The starting design was a nanobody (VHH) for which modelling found no reliable placement on its target, a DUF5679 domain-containing protein from the Microgenomates group. All structures and binding outcomes here were computed, and none was measured in an experiment.

Target sequence: MFKNIIAPVQAWLLLQGRCVGCGKSLSKGIRKKGKEEDTVTCKTCGRIFIFDKNKKIYRRAPLITRG

Starting nanobody: QVQLQESGGGLVQPGGSLRLSCAASGSSYSFNWMGWYRQDPGKGRELVALISLHGDPLYAGSVKGRFTISRDNAKNTVYLEMSSLKPEDTAVYYCNAILMGYYDDGLSFWGQGTQVTVSS

Predicted starting complex, target first:
């Protein structure tokens, strides 16, 4: 069926500031601050997100080193 | 590999009830989310309900208060109790099971669909 496809519910959870893996609020996550973006790790399950400070939205951190 | 087997669809009168079930087989994965989407002919697939591994549900606004989702992790099975059914609930219901990666990766598995028809 579908493989390596981001789940359709992902956008909905990210819009609410919630971890896509467990649904817990990312406001409680471990935050590494940057100039324009923060890296946010879910405290409950360890999944990793990027918070865009200008747009005030979350996205999944990219898997750019998977090879 | 992973197979999702749905059951419980059918024809029901407005105000009636149905119970959908979906069992995952072919692996021992603990899916992060299990649940259902639905699709009308000519439209995109829309969320109905999902439930996390920890039992926390998500509902579309249109079904909240009428549908109840639950899961049995030992059986890798998800259930949807549908009540107060309306003609607008008529759709093919697709079981969905989701494994989330740690970054922007993950896998989504879909069943073949079960028809729910609400008609007088």
């Amino acid at each position: 069926m579908f493989k390596n496809i981001i789940a359709p519910v992902q956008a909905w959870l990210l819009l609410q500031g919630r971890c896509v893996g467990c649904g817990k609020s990312l406001s409680k996550g471990i935050r590494k601050k940057g100039k324009e973006e923060d890296t946010v790790t879910c405290k409950t399950c360890g999944r990793i997100f990027i918070f865009d400070k200008n747009k005030k939205i979350y996205r999944r951190a990219p898997l750019i080193t998977r090879g | 590999q992973v197979q999702l087997q749905e059951s419980g669809g059918g024809l029901v009168q407005p105000g009636g009830s149905l119970r959908l079930s979906c069992a995952a087989s072919g692996s021992s994965y603990s899916f992060n989310w299990m649940g259902w989407y639905r699709q009308d002919p000519g439209k995109g697939r829309e969320l109905v309900a999902l439930i996390s591994l920890h039992g926390d549900p998500l509902y579309a606004g249109s079904v909240k208060g009428r549908f109840t989702i639950s899961r049995d992790n030992a059986k890798n099975t998800v259930y949807l109790e549908m009540s107060s059914l309306k003609p607008e609930d008529t759709a093919v219901y697709y079981c969905n099971a989701i494994l989330m990666g740690y970054y922007d990766d993950g896998l989504s598995f879909w069943g073949q669909g079960t028809q729910v028809t609400v008609s007088s």

Residues are numbered sequentially along each chain, not by an antibody scheme. Every mutation was in the binder, and each candidate was built from and compared with the best design so far, called the working design.

## Candidate 1: Asp104Leu + Ser108Tyr

Two small polar residues in CDR3, the third binding loop, became larger and more hydrophobic. Without a settled pose, neither had known contacts. The pair was predicted to be neutral for binding and was not kept. The added hydrophobic surface left the placement as uncertain as before.

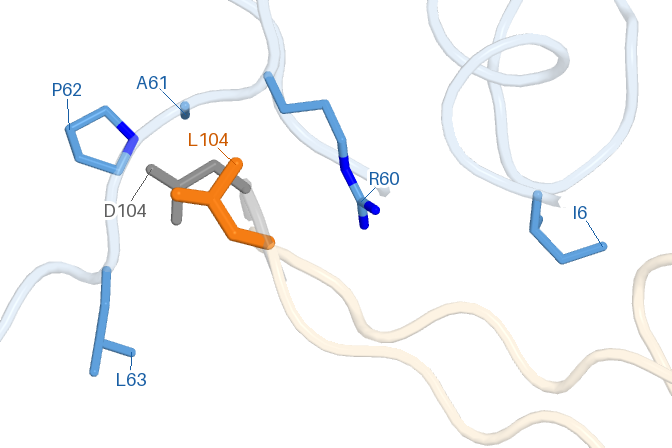
Asp104Leu with target Ile6 and Arg60 to Leu63, showing the old side chain in gray, the new one in orange and the target's residues in blue. Throughout, dashed lines are the polar contacts of just the one model drawn; the text follows the consensus of the predictions, so the two can differ.

## Candidate 2: Tyr102Ser + Asp105Val + Leu107Ile

CDR3 lost an aromatic ring and a negative charge, and a leucine became its isomer, all at positions with no assignable partners. Judged against the working design, the set conferred no real change in predicted binding and was dropped. There was still no dependable pose to interpret.

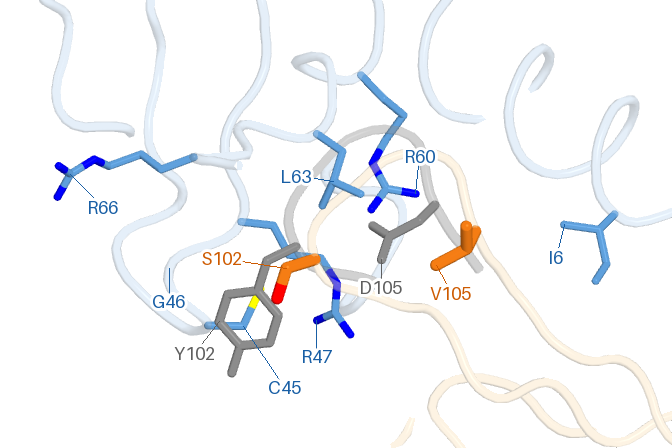
Tyr102Ser and Asp105Val, with target residues including Ile6, Arg47, Arg60 and Leu63.

## Candidate 3: Ser52Arg + Gly101His + Tyr102Phe

A long cation entered CDR2, while CDR3 gave up a flexible glycine and a hydroxyl. What the old residues touched was again unknown. With these mutations, predicted affinity slipped, and the starting design stayed. The variant could not be placed with confidence either, so no contacts explained the loss.

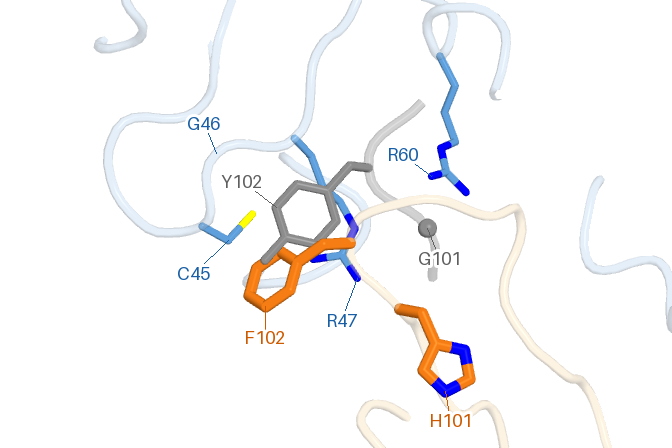
Tyr102Phe and Gly101His, with target Cys45, Gly46, Arg47 and Arg60.

## Candidate 4: Tyr102Arg + Leu107Val

In the still unplaced CDR3, an aromatic residue became positively charged and a leucine was shortened. The working design was outperformed in the prediction, and this candidate replaced it.

A defined pose emerged. Arg102 lay against target Ile48, their backbones joined by a hydrogen bond, and Val107 grazed target Ile6. A backbone bond does not require arginine, so the contacts did not reveal why the pair helped or which mutation mattered.

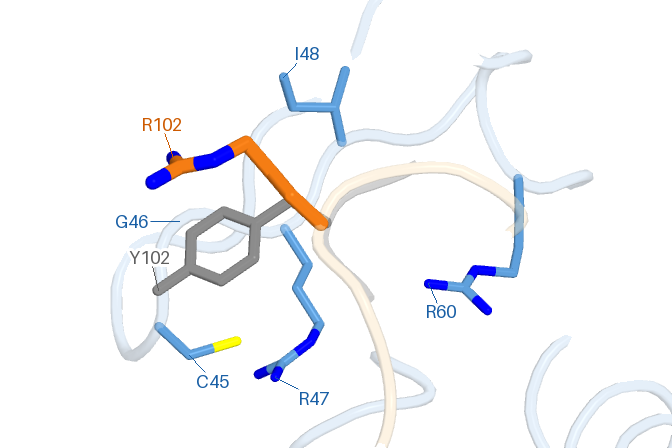
Tyr102Arg, with target Cys45 to Ile48 and Arg60.

## Candidate 5: Leu50Phe + Tyr103Glu + Asp104Leu

Leu50 in CDR2 had rested on target Val9. In CDR3, Tyr103 had contacted target Ile48 and Ala61 to Leu63, with a backbone hydrogen bond to Arg60, while Asp104 had hydrogen-bonded to the target backbone at Ala61 and Leu63. The modelled interface after these mutations was plausibly less stable, and they were discarded.

The defined pose disappeared. Putting a charge in place of a ring on a largely nonpolar patch was one likely cause, although the other mutations could have contributed.

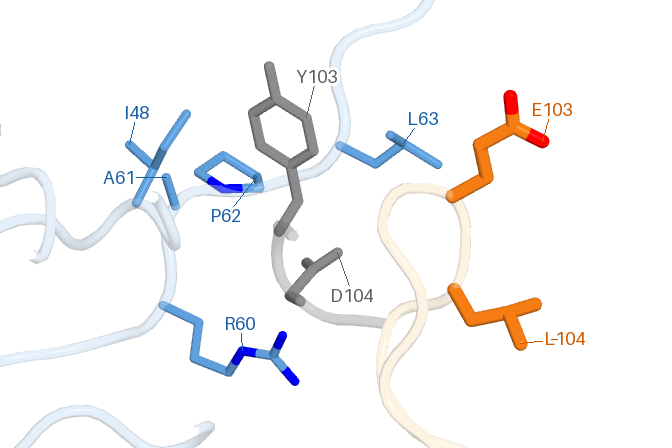
Tyr103Glu and Asp104Leu, with the variant overlaid on the earlier pose beside target Ile48 and Arg60 to Leu63.

## Candidate 6: Gly55Glu + Arg102Tyr + Val107Leu

Gly55 in CDR2 had no lasting contact. The other mutations restored the starting residues where Arg102 had met target Ile48 and Val107 had brushed target Ile6. The predicted result was a probable wash, so the working design stood.

Tyr102 kept the backbone bond to target Ile48 and leaned on Gly46 and Arg47, while Glu55 and Leu107 found no steady partner. Arginine at 102 was thus dispensable for a defined pose, at least with Glu55 present.

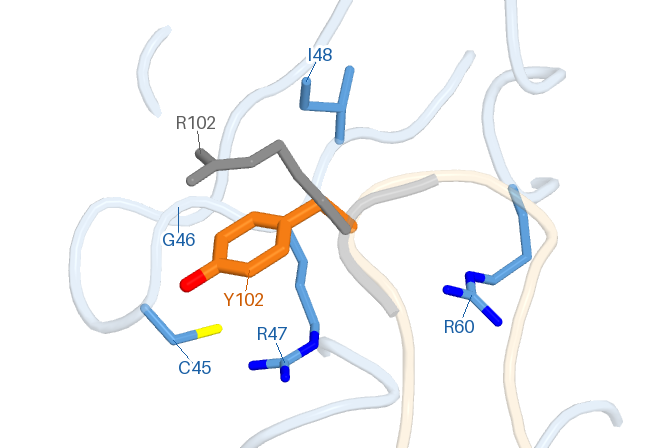
Arg102Tyr, with target Cys45 to Ile48 and Arg60.

## Candidate 7: Tyr59Trp + Met100Leu

Tyr59 in CDR2 had made no persistent contact, whereas Met100 in CDR3 had touched target Ile6, Val20, Gly21 and Arg47. The pair was computed to be neutral for binding and was not carried forward.

Trp59 stayed unengaged. Leu100 retained the target Val20 contact and a backbone hydrogen bond to Arg47, and binder Asn32 gained a hydrogen bond to that arginine, perhaps offsetting the lost packing.

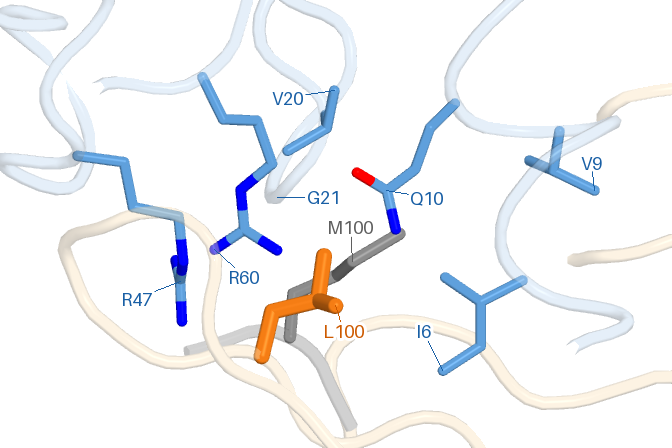
Met100Leu, with target residues including Ile6, Val20, Gly21 and Arg47.

## Candidate 8: Trp33Phe + Ser52Gly + Leu58Met

Trp33 in CDR1 had sat against target Leu13, Cys22 and Gly23 and hydrogen-bonded to the Val20 backbone. In CDR2, Ser52 had skimmed target Cys22 and Leu58 had contacted target Trp12. Compared with the working design, the set conferred greatly improved predicted binding, and all three mutations were carried forward.

The binder shifted. Phe33 nestled against target Leu13 and the loop from Val20 to Gly23, while Met58 reached target Trp12, Leu13 and Arg18. Gly52 still only skimmed target Cys22, and binder Leu50 moved from target Val9 to Trp12. Smaller residues at 33 and 52 may have let the target loop settle more snugly, with flexible methionine adapting to the helix, but no mutation was tested alone.

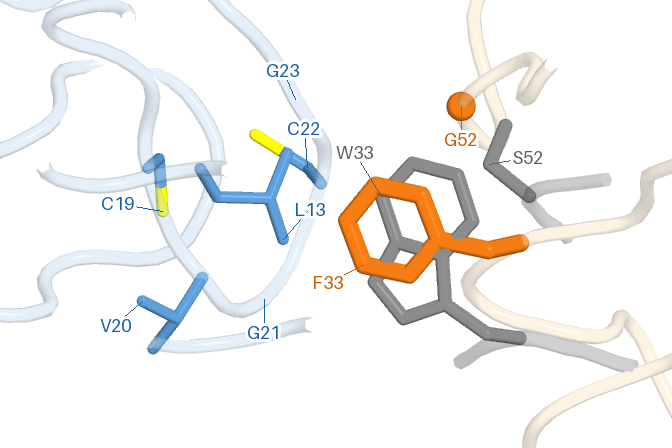
Trp33Phe and Ser52Gly, with target Leu13 and Cys19 to Gly23.

## Candidate 9: Leu99Lys + Ser108Asp

Opposite charges entered CDR3, where Leu99 had lacked a steady partner and Ser108 had touched target Ile5. With this pair, predicted affinity climbed, and the candidate became the working design.

Lys99 remained unengaged and Asp108 stayed on target Ile5. Elsewhere, binder Arg102 and Tyr103 gained backbone hydrogen bonds to target Arg47 and Gln10, respectively, while binder Asp104 lost its salt bridges to target Arg47 and Arg60. The benefit may have been indirect, arising from a change in loop shape.

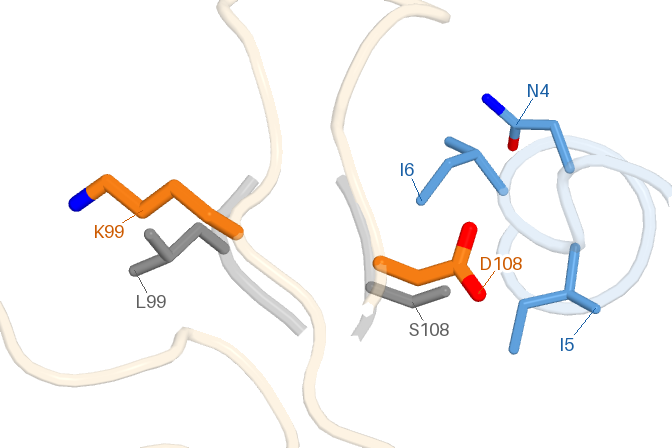
Ser108Asp and Leu99Lys, with target Asn4, Ile5 and Ile6.

## Candidate 10: Phe33Asn + Asp108Leu

Phe33 had spanned target Leu13 and the Val20 to Gly23 loop, and Asp108 had adjoined target Ile5. The working design was predicted to be by far the better binder and was retained.

The variant had no trustworthy placement. A small polar amide probably could not replace the ring's broad nonpolar face, although the mutation at 108 may have shared the blame.

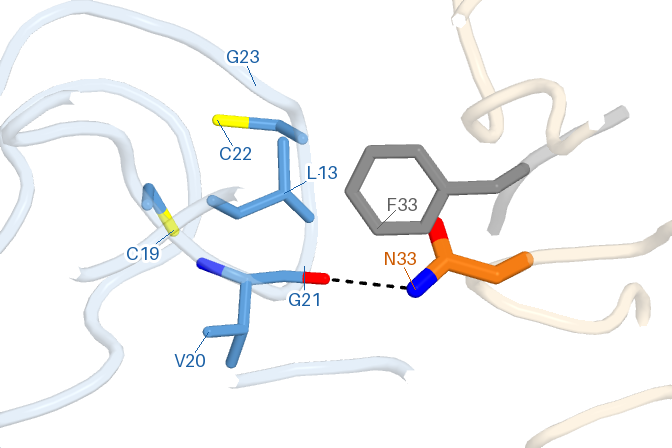
Phe33Asn, with target Leu13 and Cys19 to Gly23.

## Candidate 11: Ser30Ile + Leu53Lys

Ser30 in CDR1 had no consistent partner, and Leu53 in CDR2 had only brushed target Cys22. The modelled interface was plausibly as stable as before, and the pair was left behind.

Ile30 remained unengaged, while Lys53 lay more fully against target Cys22. Both positions seemed peripheral enough to tolerate very different chemistry.

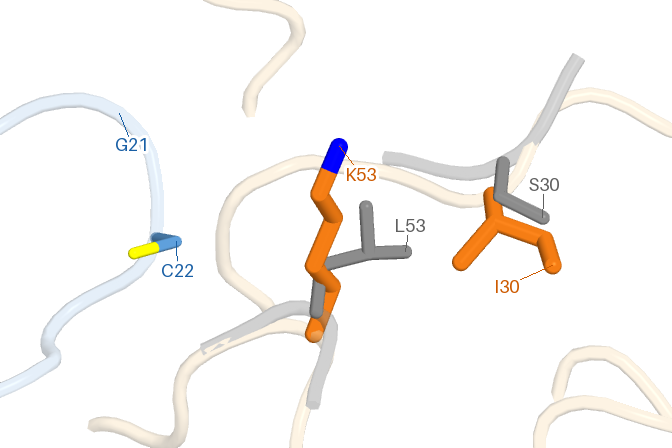
Leu53Lys and Ser30Ile, with target Gly21 and Cys22.

## Candidate 12: Tyr29Phe + His54Phe

Tyr29 in CDR1 had held no stable contact, while His54 in CDR2 had rested on target Lys24 and Thr44. The prediction was a probable wash, leaving the working design unchanged.

Phe29 found no partner. Phe54 kept the histidine's contacts and added target Cys22, suggesting that either flat ring could supply the packing here.

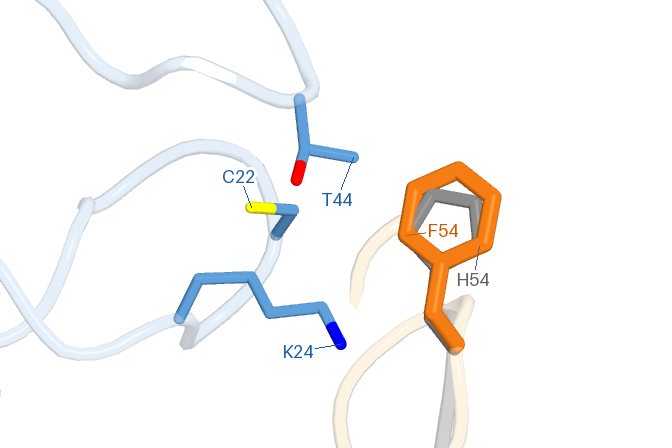
His54Phe, with target Cys22, Lys24 and Thr44.

## Candidate 13: Phe33Tyr + Gly52Ser + Asp108Ser

A hydroxyl was added to the ring that had lain on target Leu13 and Val20 to Gly23. Serine returned at 52, near target Cys22, and at 108, beside target Ile5. The set was predicted to be strongly unfavorable for binding and was rejected.

The pose moved. Tyr33 now met target Val9, Ser52 grazed it, and Ser108 disengaged, while binder Leu47 and Leu50 lost target Trp12. The added hydroxyls at 33 and 52 may have spoiled the close fit to the target loop, though their effects could not be separated from the loss of Asp108.

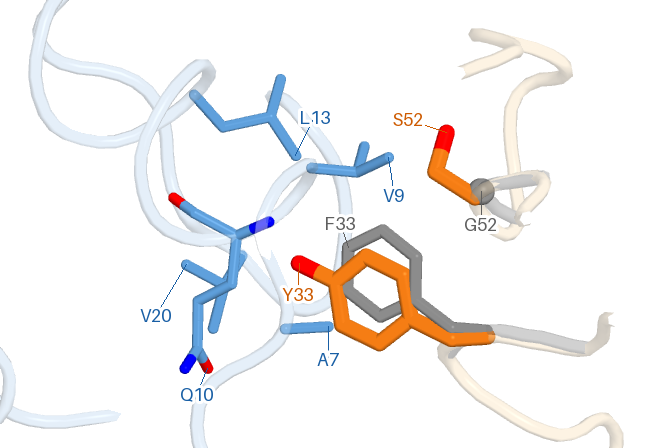
Phe33Tyr and Gly52Ser, with the old binder overlaid on the new pose beside target residues including Val9, Leu13 and Val20.

## Candidate 14: Tyr59Phe + Ile98Pro + Tyr103Phe

Tyr59 had lightly touched target Trp12. In CDR3, Ile98 had covered target Ile5, Ile6 and Val9, and Tyr103 had contacted target Arg60, Pro62 and Leu63, with a backbone hydrogen bond to Gln10. Against the working design, the set conferred sharply diminished predicted binding and was dropped.

No reliable pose remained. Proline was a natural suspect, since it restricts the backbone, lacks an amide hydrogen and would cover the helix poorly. The two lost hydroxyls could also have mattered.

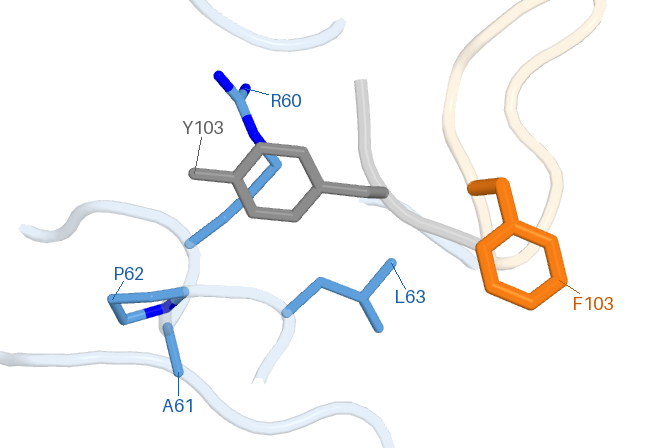
Tyr103Phe, with the variant overlaid on the earlier pose beside target Arg60 to Leu63.

## Candidate 15: Asp105Thr + Gly106Asn

Both CDR3 residues had made glancing contacts, Asp105 with target Ile6 and Gln10, and Gly106 with target Asn4 and Ile6. With these mutations, predicted affinity slipped, and they were not kept.

Asn106 settled on target Ile6 and Thr105 disengaged, while binder Arg102 and Tyr103 lost their backbone hydrogen bonds to target Arg47 and Gln10. Aspartate and glycine often support turns, so replacing them may have distorted the loop.

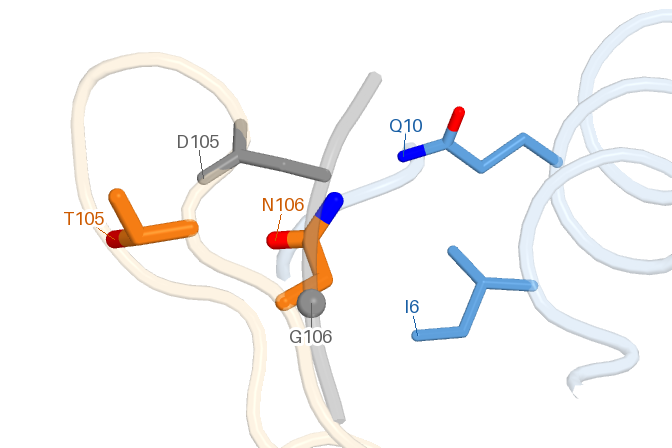
Gly106Asn and Asp105Thr, with target Ile6 and Gln10.

## Candidate 16: Gly52Arg + Tyr59His

In CDR2, Gly52 had just reached target Cys22, and Tyr59 had skimmed target Trp12. The working design remained much the better binder in the prediction and was kept.

His59 preserved the light contact. Arg52 pressed on target Cys22 to Lys24 and hydrogen-bonded to the Cys22 backbone, but brought its positive charge close to that lysine. Binder Asn32 lost its hydrogen bond to target Gly21, and binder Asp56 lost its packing against target Lys24. Crowding and repulsion probably outweighed the new contacts.

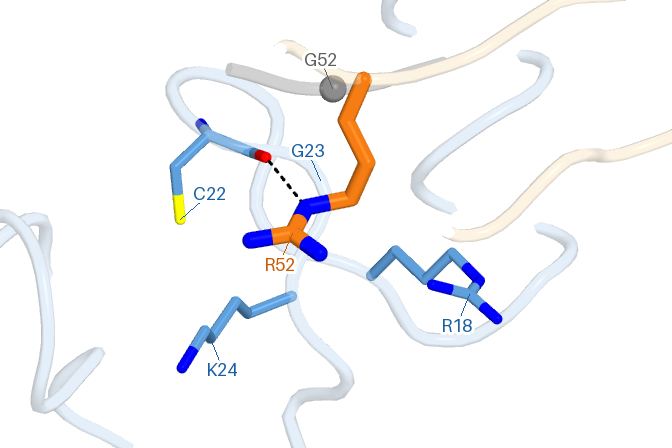
Gly52Arg, with target Arg18, Cys22, Gly23 and Lys24.

## The resulting design

The best design overall was candidate 9, carrying Trp33Phe + Ser52Gly + Leu58Met + Leu99Lys + Tyr102Arg + Leu107Val + Ser108Asp. It was predicted to bind far better than the start, with moderate confidence in its interface.

Final nanobody: QVQLQESGGGLVQPGGSLRLSCAASGSSYSFNFMGWYRQDPGKGRELVALIGLHGDPMYAGSVKGRFTISRDNAKNTVYLEMSSLKPEDTAVYYCNAIKMGRYDDGVDFWGQGTQVTVSS

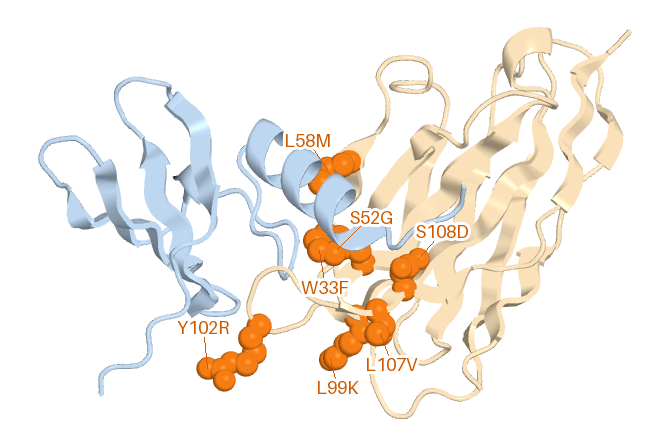
The whole final complex, with the target in pale blue, the binder in pale orange and side chains that differ from the start as orange spheres.

The predictions favored a binder that covered the target's hydrophobic helical surface with nonpolar and aromatic side chains. Binder Ile98 lay across target Ile5, Ile6 and Val9, joined at Ile5 by framework Tyr37 and Trp110. Binder Leu47, Leu50 and Met58 gathered around target Trp12.

At the target's Val20 to Lys24 loop, they favored phenylalanine at binder position 33 together with glycine at 52. Binder Asn32 supplied a hydrogen bond, a ring at 54 added packing, and Asp56 formed a salt bridge with target Lys24. In CDR3, they favored Tyr103 against target Arg60, Pro62 and Leu63, and a loop carrying Lys99 with Asp108, in which residues 101 to 103 made backbone hydrogen bonds to target Arg47 and Gln10.

Binder positions 29, 30, 53 and 55 appeared tolerant. Although every mutation was tested alongside others, the predictions argued against asparagine or tyrosine at 33, a bulky cation at 52, proline at 98, an acid at 103, and replacing the Asp105 and Gly106 pair.